Researcher: The target is a transcriptional repressor from Desulfomonile tiedjei, and the binder is an 82-residue minibinder.
Target sequence: MAHNEDQFRQEKIAAFRQVCKQYGIKVTPQRLEIFLEVVRSNNHPTAEDVFELVRKKLPTISLDTVYRTLSTLAECGLVAKVYIIQDRTRFDPNVAHHHHLVCVRCKAIADFQWPELDEVPLPPCVETWGRADAKHLQVLGVCAKCLGQREGATQEPHLKR
Starting binder sequence: SEKIKELKELHLEFMKNPKFIKYVKEIYGDDEEEIEKFMNLGDLSDEEIKDLFGFVLDVMLIFAAYFGVSDDLIRRLKKLAQ
The structures, and the effects on binding read from them, are all computed predictions, not laboratory measurements. The first mutation is E26Y. Glu26 is on the binder's helix 2, where it forms a salt bridge with target Arg9 and its backbone hydrogen-bonds to target Arg17. What does tyrosine do there?

Modeller: E26Y is computed to be unfavorable, so the starting design remains the working design. Tyr26 keeps the backbone hydrogen bond to Arg17 and lies against target Gln10 and Ile13, but the salt bridge is gone. Probably the new contacts don't make up for the lost charge pairing with Arg9.

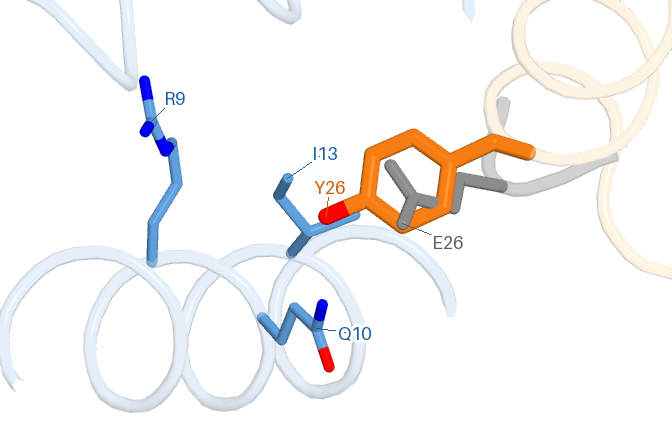
Close-up of E26Y, with the old side chain in gray, the new one in orange and target residues Arg9, Gln10 and Ile13 in blue. These views use one predicted model apiece and draw its polar contacts as dashes; the text follows the consensus of the predictions, so the two can differ.

Researcher: Next is L61A, on helix 4 of the binder. Leu61 sits against target Leu58, in a loop. What happens when that side chain is cut back?

Modeller: The modelled interface deteriorates, and the working design stays as it is. Ala61 makes only slight contact with target Lys57 and Leu58. The likely cause is lost hydrophobic surface, since alanine is too small to cover what leucine covered.

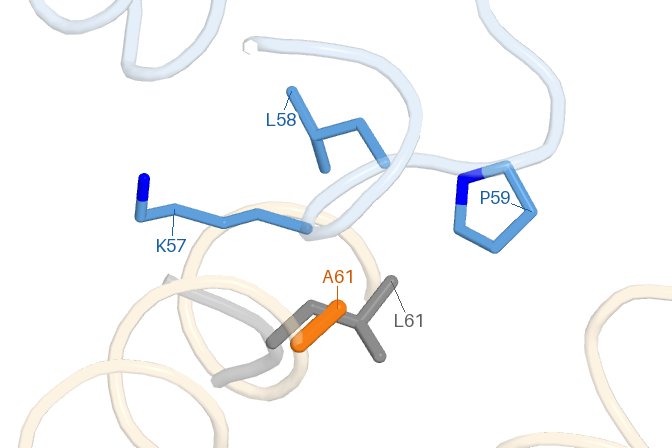
Close-up of L61A, with target residues Lys57, Leu58 and Pro59.

Researcher: A81S is on helix 5, where Ala81 just grazes target Thr60. Does a small hydroxyl group matter?

Modeller: Hardly: the mutation is computed to be neutral, and it isn't carried forward. Ser81 brushes target Pro59 and Thr60 as lightly as alanine brushed Thr60. The two side chains are close in size, which may be why so little changes.

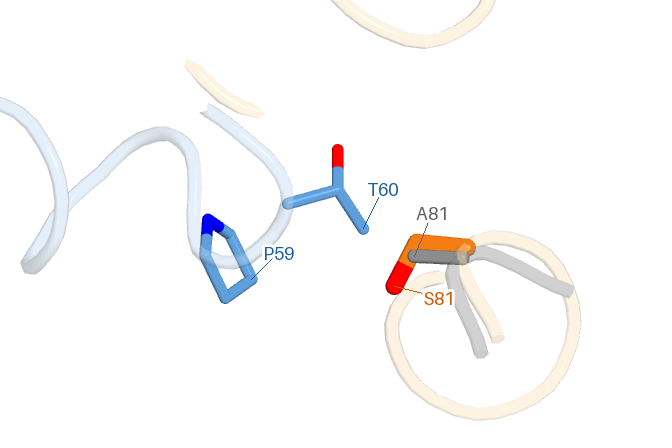
Close-up of A81S, with target residues Pro59 and Thr60.

Researcher: Now Y66H, back on helix 4. Tyr66 hydrogen-bonds to target Glu33 and Arg40 and lies against Glu33, Arg40 and Lys57. Histidine is also aromatic and polar, so can it stand in?

Modeller: Y66H is a poorer predicted binder, and Tyr66 stays in the working design. His66 keeps the hydrogen bond to Glu33, but the one to Arg40 and the packing contacts disappear. Histidine's smaller ring probably can't cover as much of this charged patch.

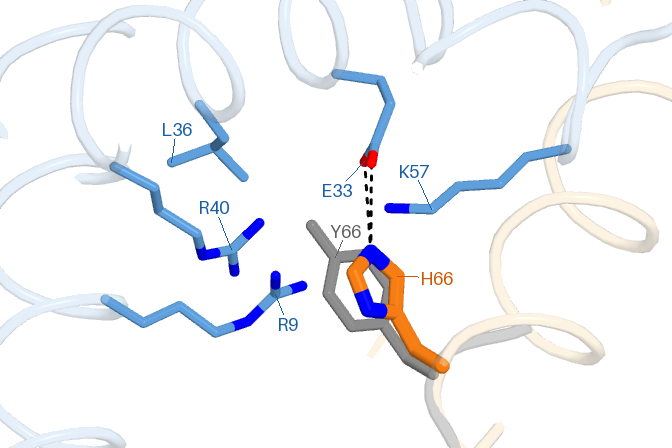
Close-up of Y66H, with target residues Arg9, Glu33, Leu36, Arg40 and Lys57.

Researcher: One turn earlier on that helix is Ala65, which touches target Lys57. A65Q puts a longer, polar side chain there. What follows?

Modeller: It is expected to reduce affinity, so Ala65 is kept. Gln65 still rests against Lys57, so the contacts alone don't explain the drop. One possibility is that the longer polar side chain is harder to accommodate in this spot.

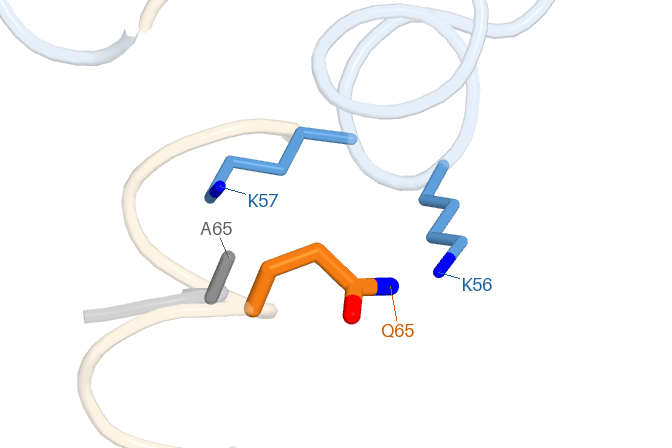
Close-up of A65Q, with target residues Lys56 and Lys57.

Researcher: I62F is also on helix 4. Ile62 sits against target Pro29, Glu33 and Leu58. Does a larger hydrophobic side chain gain anything?

Modeller: No, I62F is predicted to destabilize the complex strongly, and the working design doesn't change. The model doesn't settle on a trustworthy binding arrangement, so there are no new contacts to interpret. Phenylalanine may simply be too bulky for the space isoleucine fills.

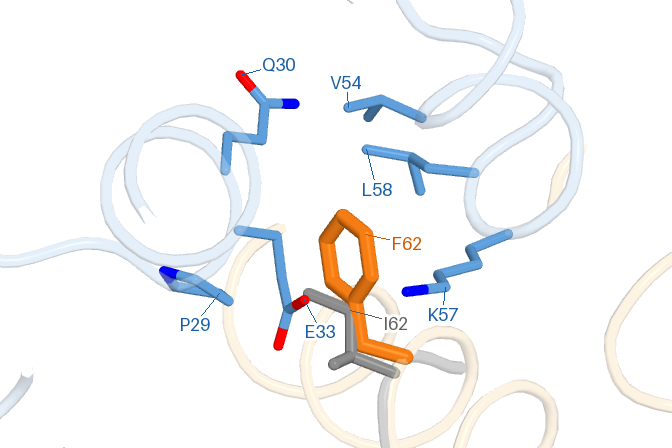
Close-up of I62F, with target residues Pro29, Gln30, Glu33, Val54, Lys57 and Leu58.

Researcher: Y28L moves to helix 2, where Tyr28 has only marginal contact with target Arg17. Is the aromatic ring needed?

Modeller: Not by this prediction: the modelled interface neither improves nor deteriorates appreciably, and Tyr28 stays. Leu28 has the same marginal contact with Arg17. A side chain that touches so little probably has little to lose.

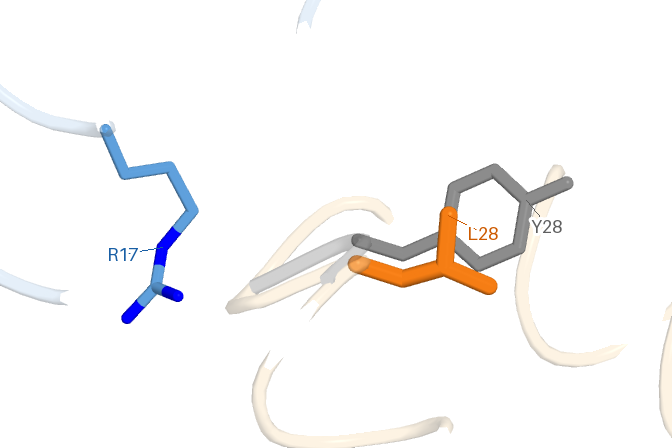
Close-up of Y28L, with target residue Arg17.

Researcher: D58I swaps a charged residue for a hydrophobic one on helix 4. Asp58 hydrogen-bonds to target Gln30 and also touches Pro29 and Leu58. With those two neighbors, could isoleucine fit?

Modeller: D58I is computed to be highly unfavorable, and Asp58 remains. Again the model gives no arrangement reliable enough to read contacts from. Isoleucine's side chain can't hydrogen-bond to Gln30, and that loss is a plausible part of the problem.

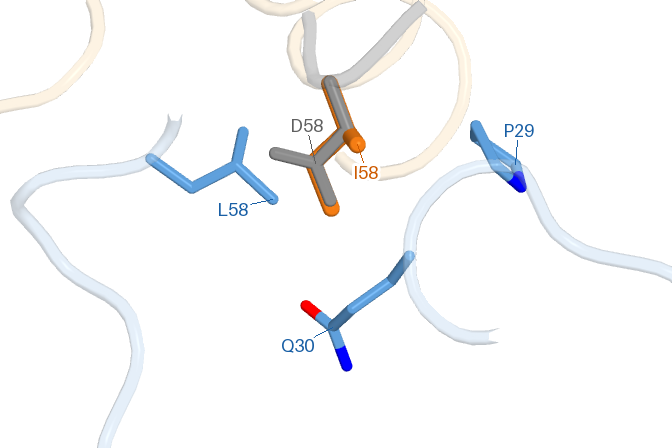
Close-up of D58I, with target residues Pro29, Gln30 and Leu58.

Researcher: This round returns to position 62 with I62V. Isoleucine is still in place there, against target Pro29, Glu33 and Leu58. What does a slightly smaller side chain do?

Modeller: I62V is a better predicted binder, and it becomes the working design. Val62 keeps its contacts with Glu33 and Leu58 but gives up the one with Pro29. Since phenylalanine fares so badly here, the site seems to favor a compact hydrophobic side chain.

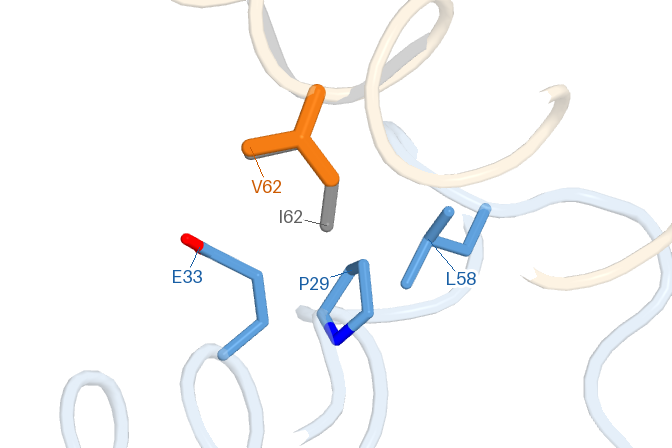
Close-up of I62V, with target residues Pro29, Glu33 and Leu58.

Researcher: With Val62 in place, A81H revisits the light contact between Ala81 and target Thr60. Can histidine make more of it?

Modeller: It does make more contacts, yet it is expected to reduce affinity, so Ala81 stays. His81 hydrogen-bonds to Thr60 and lies against it. Elsewhere, binder Glu26 gains contact with target Ile13, and Tyr66 a hydrogen bond to Arg9. The contacts don't explain the result; a cost in fitting the larger side chain is only a guess.

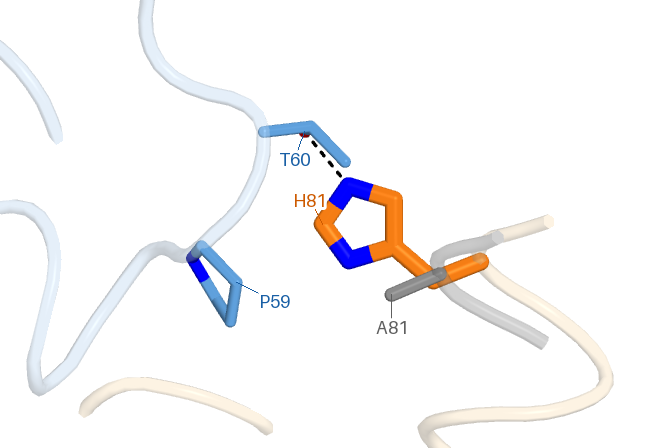
Close-up of A81H, with target residues Pro59 and Thr60.

Researcher: A81Q tries a flexible polar side chain at the same position, again replacing an alanine that only skims target Thr60. Does it do any better?

Modeller: A81Q is predicted to destabilize the complex, and alanine is kept once more. Gln81 does rest against Thr60, so here too added contact brings no predicted benefit. Serine is neutral while histidine and glutamine are unfavorable, which suggests that small side chains suit this position.

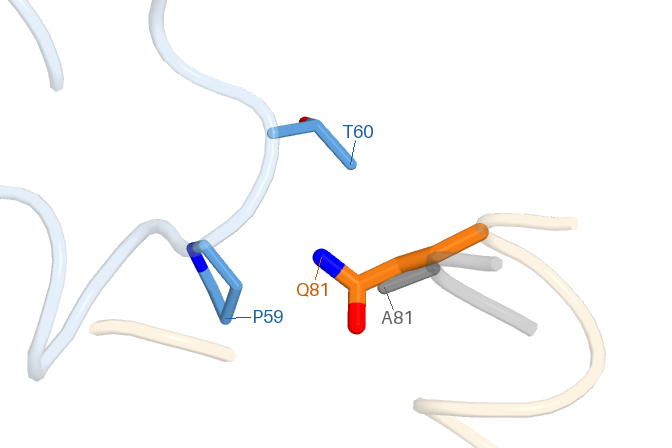
Close-up of A81Q, with target residues Pro59 and Thr60.

Researcher: L61F goes back to helix 4, where Leu61 covers target Leu58. Alanine is too little there, so what about a large aromatic ring?

Modeller: The modelled interface improves, and L61F joins I62V in the working design. Phe61 now sits against target Pro59 instead of Leu58. A broad, nonpolar ring is well suited to a proline surface, which may account for the gain.

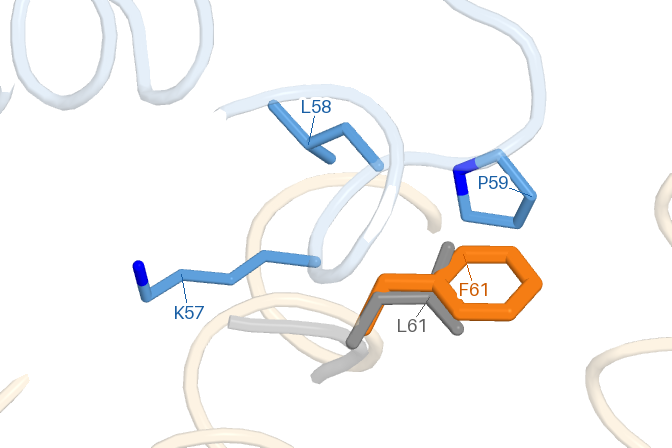
Close-up of L61F, with target residues Lys57, Leu58 and Pro59.

Researcher: F61E tests the same position with a negative charge. Phe61 touches target Pro59, but Lys57 is nearby. Could glutamate find a partner?

Modeller: There is no sign of it. F61E is expected to reduce affinity sharply, and Phe61 stays. The model offers no dependable arrangement, so any pairing with Lys57 can't be judged. Glutamate probably fails to replace the hydrophobic contact with Pro59.

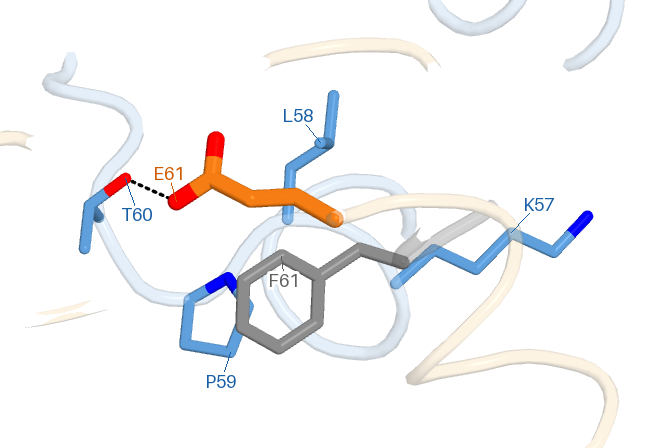
Close-up of F61E, with target residues Lys57, Leu58, Pro59 and Thr60.

Researcher: K22F is on helix 2, where Lys22 only glances against target Gln10. Does an aromatic ring find more to hold?

Modeller: K22F makes no real difference to predicted binding, and Lys22 is retained. Phe22 has the same faint contact with Gln10, while binder Tyr66 gains a hydrogen bond to target Arg9. Position 22 probably lies too far out for its side chain to matter much.

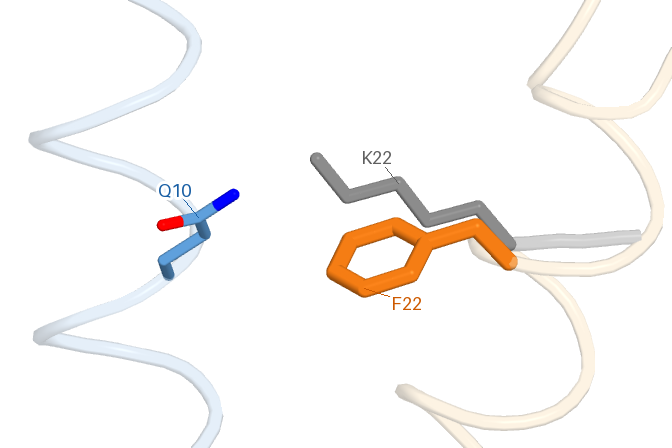
Close-up of K22F, with target residue Gln10.

Researcher: F55I is at the start of the helix 4 contact surface. Phe55 sits against target Thr28 and Pro29. Is the ring essential?

Modeller: Apparently not, as F55I is computed to be about as favorable as the working design, which keeps Phe55. Ile55 holds on to Pro29 but loses Thr28. The shared contact with Pro29 may be the one that counts, and either hydrophobic side chain can supply it.

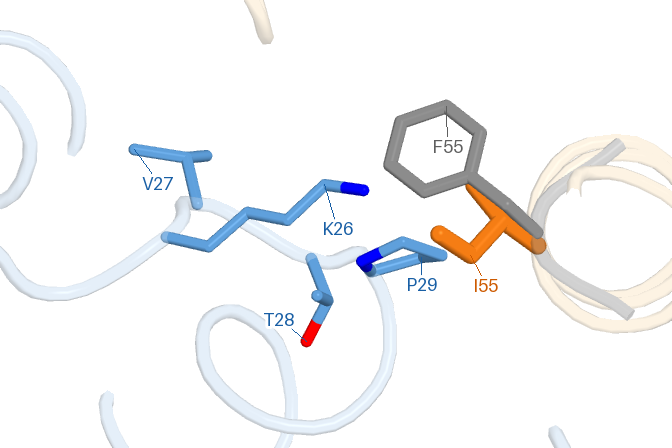
Close-up of F55I, with target residues Lys26, Val27, Thr28 and Pro29.

Researcher: G29Q is in the loop after helix 2. Gly29 has no side chain and barely meets target Arg17. What does glutamine add?

Modeller: G29Q is predicted to stabilize the complex, and it enters the working design. Gln29 lies against Arg17. Nearby, binder Ile27 gains contact with target Ile13 and Leu32, and Tyr28 with Val27. Glu26 loses its salt bridge with Arg9, and Phe55 its contact with Thr28. The gain may come from glutamine giving Arg17 a polar surface that glycine lacks, though the shifts around it could contribute.

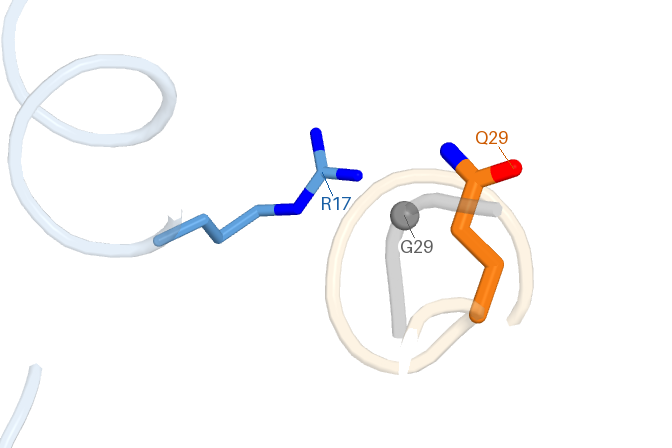
Close-up of G29Q, with target residue Arg17.

Researcher: Which design stands as the overall best?

Modeller: The one combining I62V, L61F and G29Q, which is a far better predicted binder than the starting design.
Final binder sequence: SEKIKELKELHLEFMKNPKFIKYVKEIYQDDEEEIEKFMNLGDLSDEEIKDLFGFVLDVMFVFAAYFGVSDDLIRRLKKLAQ

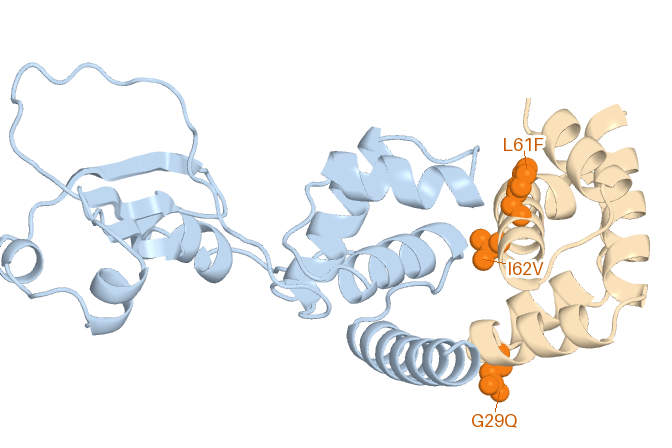
The whole final complex, with the target in pale blue, the binder in pale orange and the side chains that differ from the start as orange spheres.

Researcher: So what does this target want from a binder?

Modeller: The predictions favor a helix 4 that lays a mostly hydrophobic face, with a few polar groups, across target Pro29, Glu33 and the Lys57 to Pro59 stretch. Position 61 needs a large hydrophobic side chain: phenylalanine does better than leucine, alanine is too small, and glutamate is strongly disfavored. Position 62 wants a compact one, with valine ahead of isoleucine and phenylalanine to be avoided. Position 55 accepts phenylalanine or isoleucine.

Polar groups matter too. Aspartate is worth keeping at 58, where it hydrogen-bonds to Gln30, and isoleucine is a poor replacement. Tyrosine at 66 serves Glu33 and Arg40 better than histidine does. Alanine is preferred over glutamine at 65, and position 81 should stay small.

Around helix 2, glutamine at 29 is favored beside Arg17. Glutamate at 26 is preferred over tyrosine, but its salt bridge with Arg9 is absent from the final model, so that pairing may not be essential. Positions 22 and 28 tolerate the changes tried. The broader lesson is that extra contacts don't guarantee a better prediction, as A81H shows.